User: The target is an NTP pyrophosphohydrolase from Bacillota: MWNVPAGKIKYDEIPIEGMYREAKEEINLDVEMLEELSVRNIKSKSGDEDIYRVVFTYLVKPKNDDISSLKLNDEHSEYAWVTKEDLNDPKYETLHDDIRNILLTKVFK
The starting design is a 92-residue minibinder: GKSKKIPKEKIEKAYEILKKQFKENNEFVLEVEYELTKDGLKPDDGLDIYAPDALIQLLRFAYLKNKYEEGKITEEEEKEFEELIDRVLASA

Predicted starting complex, target first:
């Protein structure tokens, strides 16, 4: 199991621009956005501070079905792999049932 | 002769199988996050990838294949690569 790293999203990007850039940086893949699945507002705590996150979820596929450049960027490890079992982690309890179903039927078959 | 090595045809066959498996189920999900503060929305570190097993295996396979072809693969990585090849060939 790979460690869970995080990539930076630039403050001057809109979310879909960040998604395209991160996909290229982390797995060297140009992706096509098929669907904007959700925007979630999540309230959580870090220590005694309230933290609010806005999470953007996209369904994608390789642009033109082209995976010839697919390559893992192992130097920075700026991404997190989410497995089927990870969906049981409290972090993901805010996923809408529709999104969970898409993951279970299209991604985690 | 030549140094001992994994047969090239075996490597390529396994790679084609993995590419086909991913192409048959090539949709995946990406998440990006922003942190909302009292000063506004700011970027947060996060790209979550919800990927089918085929994509994860393909990425690992491509990484090991490149190191093998460049002569940079470690002994432990080469054993992992051989095992991965055998598993992929057995799954076909």
């Amino acid at each position: 199991m790979w460690n869970v790293p995080a990539g930076k999203i630039k403050y001057d990007e809109i979310p879909i621009e960040g998604m395209y850039r991160e996909a290229k940086e982390e797995i060297n893949l140009d992706v096509e956005m098929l669907e904007e699945l959700s925007v979630r507002n999540i309230k959580s705590k870090s220590g005694d501070e309230d933290i609010y996150r806005v999470v953007f979820t996209y369904l994608v596929k390789p642009k033109n079905d082209d995976i010839s450049s697919l390559k893992l960027n192992d130097e920075h490890s700026e991404y997190a792999w989410v497995t089927k079992e990870d969906l049981n982690d409290p972090k993901y309890e805010t996923l809408h049932d529709d999104i969970r179903n898409i993951l279970l039927t299209k991604v985690f078959k | 002769g030549k140094s001992k090595k994994i047969p090239k045809e075996k490597i390529e066959k396994a790679y084609e199988i993995l590419k086909k498996q991913f192409k048959e189920n090539n949709e995946f999900v990406l998440e990006v996050e922003y942190e909302l503060t009292k000063d506004g929305l700011k970027p947060d570190d996060g790209l979550d990838i919800y990927a089918p097993d085929a994509l994860i295996q393909l990425l690992r396979f491509a990484y090991l294949k490149n190191k093998y072809e460049e002569g940079k693969i470690t002994e432990e990585e080469e054993k992992e690569f051989e095992e991965l090849i055998d598993r992929v060939l057995a799954s076909a």
Where does it sit?

Reply: All structures and binding effects here are computed predictions, not experimental findings. The binder's first strand, Phe28 to Leu36, pairs with the target strand from Tyr52 to Val60. Its second strand lies by target Tyr11, its third pairs with target Ala80 and Val82, and its helices cover target Ile67, Leu70 and Trp81. The best design so far serves as the template for each round.

User: Is the Pro52 to Gly variant a stronger binder than the template, or a weaker one?

Reply: Neither; it is predicted to bind about equally, so the template stays. The binder's loop proline rests against target Val107, while glycine only grazes Val107 and Phe108. The ring's packing therefore seems dispensable.

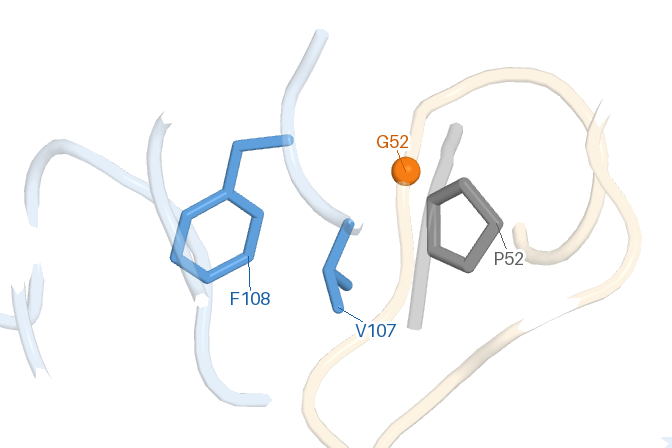
Pro52 to Gly near target Val107 and Phe108, with the old side chain gray, the new one orange and target residues blue. Each close-up shows one of several predicted models, with close polar atoms joined by dashes; the text goes by what most predictions agree on, which may be fewer bonds.

User: Does Val32 to Glu weaken or strengthen the association?

Reply: It greatly weakens the predicted association. In the first strand, Val32 packs against target Ile9 and Met19 and pairs its backbone with Phe56. The variant cannot be placed reliably. Burying a charge may be costly in this template, but there are no new contacts to confirm that.

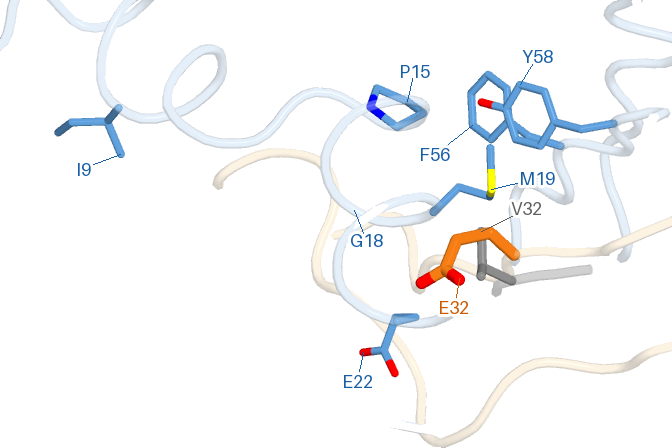
Val32 to Glu, with target Ile9, Met19 and Phe56.

User: Is complex formation favoured or disfavoured by Tyr34 to Arg?

Reply: Strongly disfavoured, in the model. Further along that strand, Tyr34 lies against target Ile9, Pro15 and Phe56 and hydrogen-bonds to the Glu13 backbone. No dependable arrangement emerges with arginine, which probably replaces a ring poorly on this hydrophobic patch.

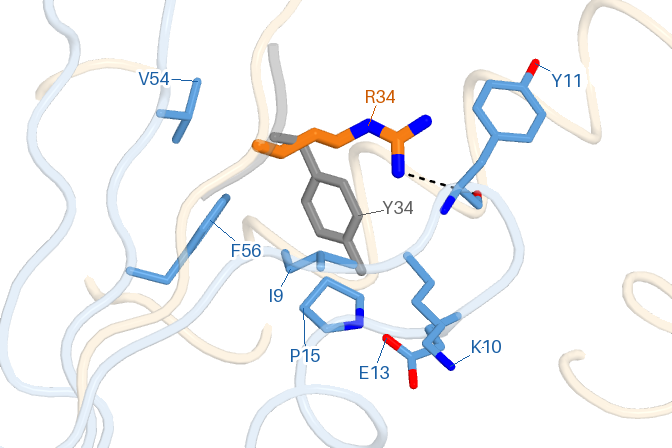
Tyr34 to Arg, with target Ile9, Glu13, Pro15 and Phe56.

User: Does Pro52 to Glu make a stronger binder or a weaker one?

Reply: A weaker one, by prediction. Glutamate still touches target Val107, but binder Val29 trades target Leu59 and Leu103 for Val107, and binder Asn25 leaves target Lys109. Since glycine is tolerated, the added charge or bulk is a likelier cause than losing proline.

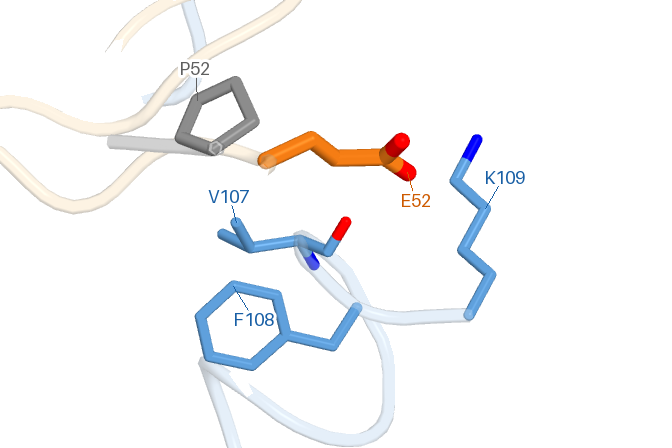
Pro52 to Glu, with target Val107, Phe108 and Lys109.

User: Does Pro43 to Arg weaken or strengthen the association?

Reply: It strengthens the modelled association, and the variant becomes the template. In the second strand, proline leans on target Lys10 and Tyr11. Arginine instead forms salt bridges with target Glu13 and Glu22, which plausibly outweigh repulsion from nearby target Arg21.

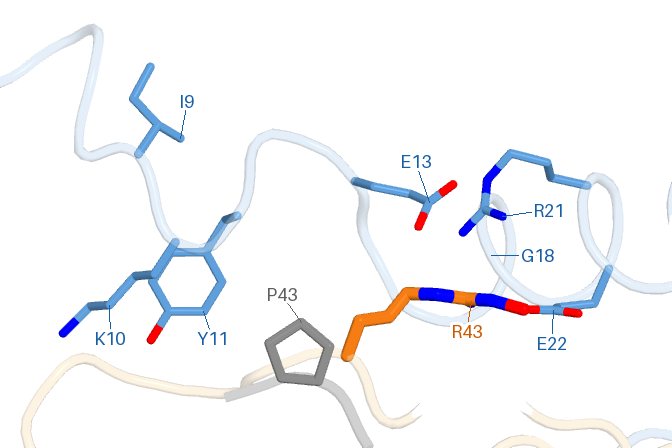
Pro43 to Arg, with target Tyr11, Glu13, Arg21 and Glu22.

User: Do Asn26 to Phe and Tyr50 to Phe together favour or disfavour the complex?

Reply: They are predicted to disfavour it heavily. The binder's loop residue Asn26 hydrogen-bonds to target Asp65, and its third-strand Tyr50 nestles against target Val82, Leu103 and Phe108. Both substitutions remove polar groups, but the variant has no trustworthy placement, and neither can be blamed alone.

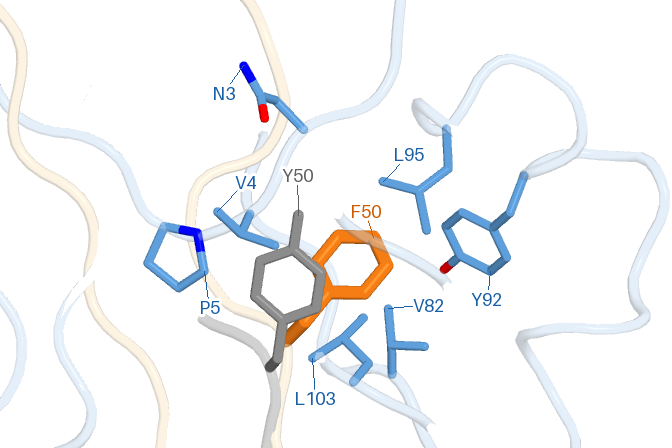
Tyr50 to Phe, with target Val82, Tyr92 and Leu103.

User: With Val32 to Glu and Arg43 to Met, is the binder stronger or weaker?

Reply: Far weaker, as computed, with no clear binding mode. The pair puts a charge beside target Met19 and removes the arginine that bridges to target Glu13 and Glu22. Either change could contribute.

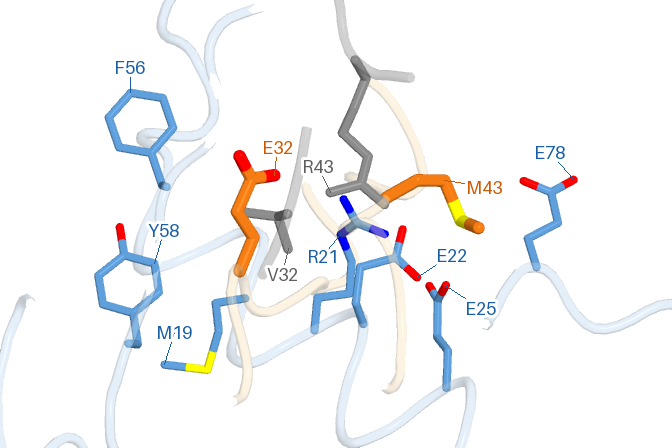
Val32 to Glu and Arg43 to Met, laid onto the earlier design's pose, with target Met19, Glu22 and Phe56.

User: Does Phe28 to Trp with Arg43 to Met weaken or strengthen the association?

Reply: It sharply weakens it in the prediction. At the start of the first strand, tryptophan keeps the backbone pairing with target Val60 but exchanges target Leu29 for Val31 and Pro62. Methionine gives up the salt bridges and merely brushes target Lys8. Their loss is a plausible cause, though the larger ring may also matter.

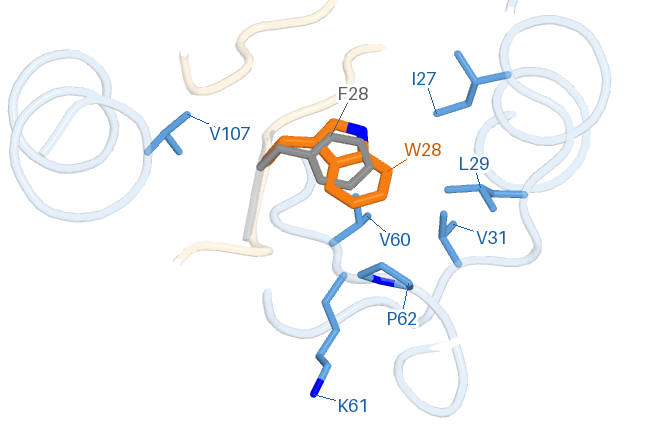
Phe28 to Trp, with target Ile27, Leu29, Val31, Val60 and Pro62.

User: Is complex formation favoured or disfavoured by Tyr34 to Phe?

Reply: Neither; predicted formation is about the same, and the template keeps tyrosine. Both rings contact target Pro15 and Phe56, with the same backbone pairing to Val54. Taken with the arginine result, this suggests that the ring matters more than the hydroxyl.

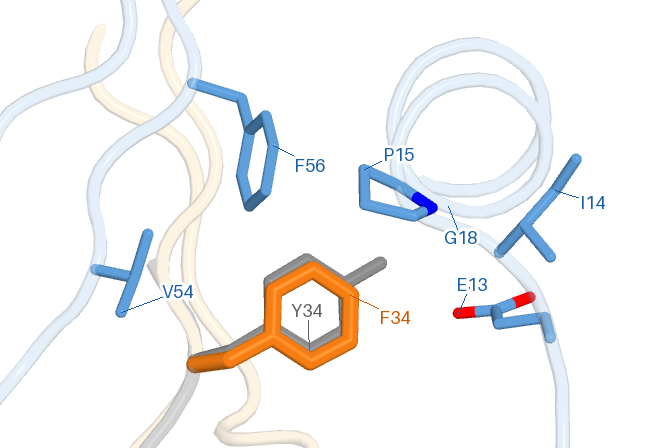
Tyr34 to Phe, with target Pro15, Val54 and Phe56.

User: Which describes the Asp48 to Arg variant, a stronger binder or a weaker one?

Reply: A stronger one, by prediction, and Arg48 is carried forward. Both side chains rest on target Val82 from the third strand. Arginine also approaches target Arg40, a like charge, and binder Leu47 loses a backbone hydrogen bond to target Glu78. The contacts do not explain the gain.

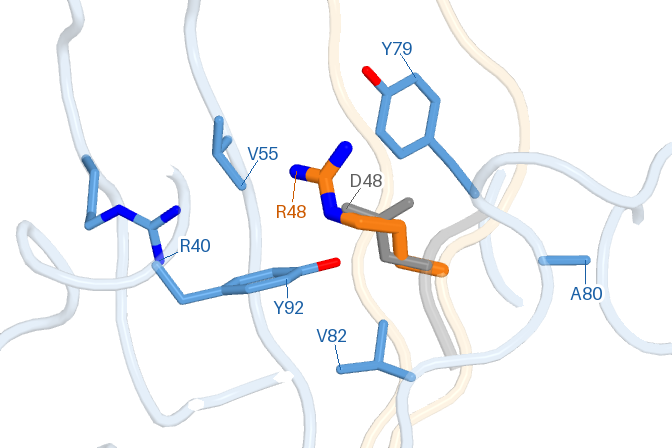
Asp48 to Arg, with target Arg40 and Val82.

User: Do Leu47 to Glu and Ile49 to Ser weaken or strengthen the association?

Reply: They weaken the computed association greatly. Binder Leu47 lies against target Glu22 and Glu26, whereas glutamate sits by target Ala6, Gly7 and Lys8, perhaps repelled by those acids. Binder Ser49 still touches target Trp81, but offers less hydrophobic surface and loses the backbone pairing with Ala80. The two effects cannot be separated.

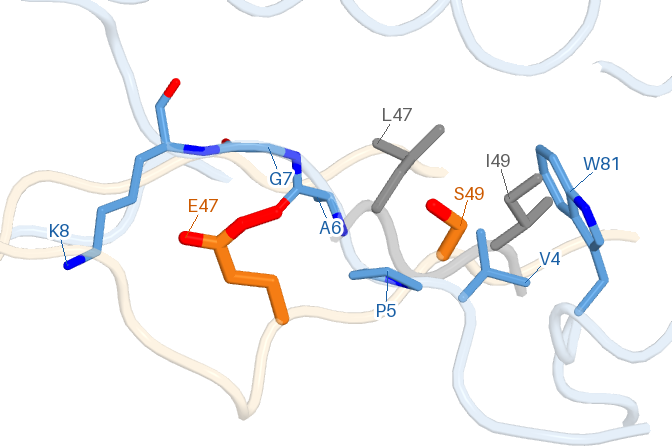
Leu47 to Glu and Ile49 to Ser, the old binder laid onto the new pose, with target Ala6, Gly7, Lys8 and Trp81.

User: Does Leu55 to Arg favour or disfavour complex formation?

Reply: It strongly disfavours it, in the model. In the second helix, Leu55 covers target Leu70. Arginine instead hydrogen-bonds to the backbone of target Val107, and binder Leu58 also comes off Leu70. The polar contact apparently cannot make up for the lost hydrophobic packing.

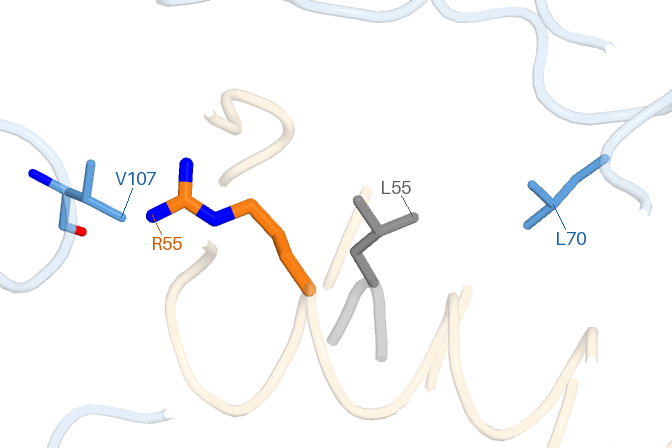
Leu55 to Arg, with target Leu70 and Val107.

User: Is the Val29 to Ile variant a stronger or a weaker binder?

Reply: It is predicted to be weaker. Both first-strand side chains meet target Leu37, Leu59 and Leu103, so the contacts offer no clear reason. The extra carbon may crowd a snug site.

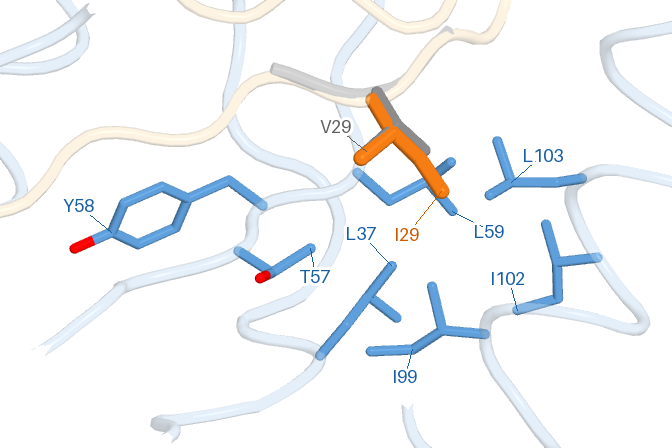
Val29 to Ile, with target Leu37, Leu59 and Leu103.

User: Do Lys23 to Leu and Val32 to Glu weaken or strengthen the association?

Reply: They strengthen the predicted association, and both enter the template. In the first helix, Lys23 has no consistent partner by this round, while leucine settles against target Asp65 and Ile67. Binder Val32 touches target Met19 and Glu22. Glutamate keeps the backbone pairing with target Phe56, packs against Pro15, Met19 and Tyr58, and hydrogen-bonds to Tyr58 and the Met19 backbone.

Those bonds may offset the cost of burying its charge. The earlier Glu32 variants lack Leu23, Arg43 and Arg48, so context seems to matter, but this round isolates neither substitution.

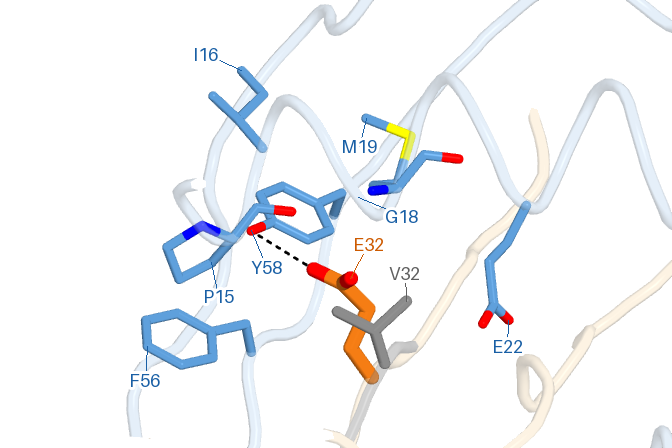
Val32 to Glu, with target Pro15, Met19, Phe56 and Tyr58.

User: Is the complex favoured or disfavoured by Glu31 to Ser and Glu32 to Asp?

Reply: Heavily disfavoured, as modelled, with no credible docked arrangement. Binder Glu31 forms a salt bridge with target Arg40 and a hydrogen bond with Thr57. Serine cannot keep that bridge, and aspartate may be too short to reach the partners of binder Glu32. Either could be responsible.

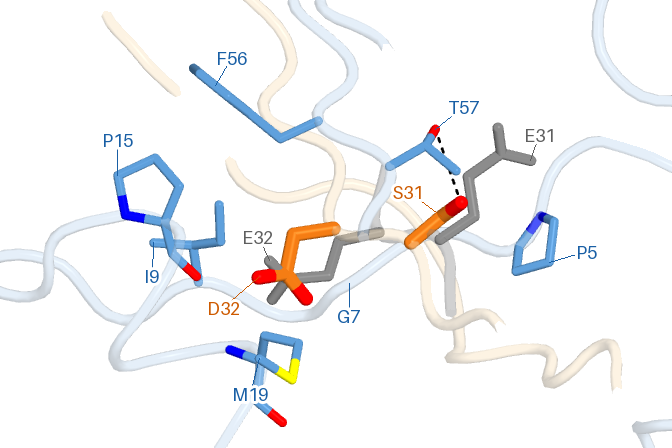
Glu31 to Ser and Glu32 to Asp, with target Pro15, Met19, Phe56 and Thr57.

User: Does Leu23 to Phe give a stronger binder or a weaker one?

Reply: A much weaker one is predicted. Leucine fits against target Asp65 and Ile67, and a rigid ring may be too bulky for that loop. This is tentative, because the variant's position on the target is unresolved.

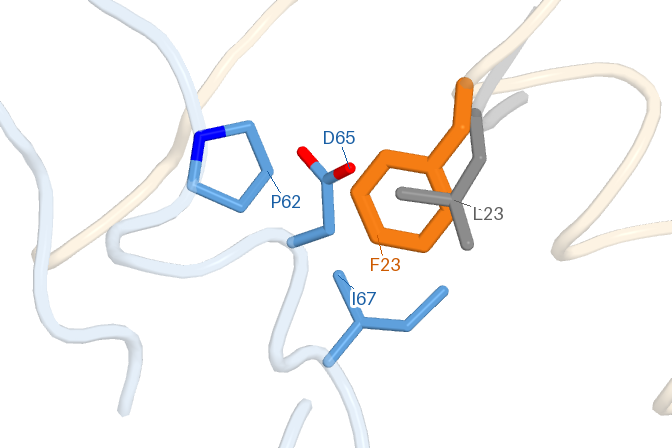
Leu23 to Phe, laid onto the earlier design's pose, with target Pro62, Asp65 and Ile67.

User: Which design is best overall?

Reply: The one carrying Lys23 to Leu, Val32 to Glu, Pro43 to Arg and Asp48 to Arg. Its interface is modelled with confidence, and it is predicted to bind far better than the start: GKSKKIPKEKIEKAYEILKKQFLENNEFVLEEEYELTKDGLKRDDGLRIYAPDALIQLLRFAYLKNKYEEGKITEEEEKEFEELIDRVLASA

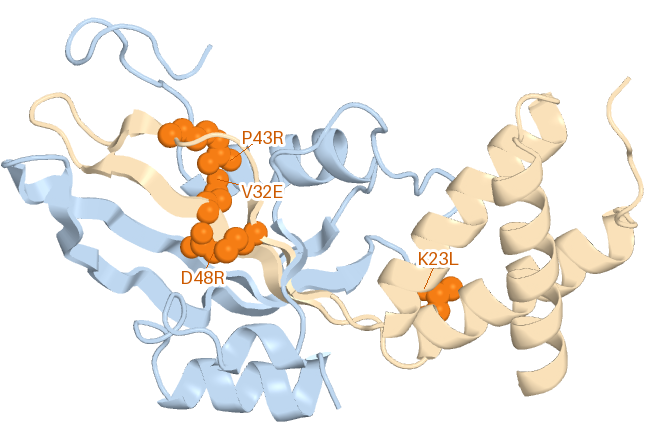
The whole final complex, target pale blue and binder pale orange, with side chains that differ from the start as orange spheres.

User: What does this target want from a binder?

Reply: The predictions favour backbone pairing through the binder's first and third strands, supported by closely fitted hydrophobic side chains: valine at 29, an aromatic ring at 34 and leucine at 55. Binder Asn26, Phe28, Glu31, Leu47, Ile49 and Tyr50 look worth keeping, though that evidence comes only from paired substitutions.

They also favour arginine at 43, facing target Glu22, and at 48, for unclear reasons. Leucine at 23 and glutamate at 32 are favoured together when both arginines are present.

They argue against arginine at binder positions 34 and 55, glutamate at 52, isoleucine at 29 and phenylalanine at 23. Glutamate at 32 calls for caution outside that combination, since it fares badly in the other settings tried.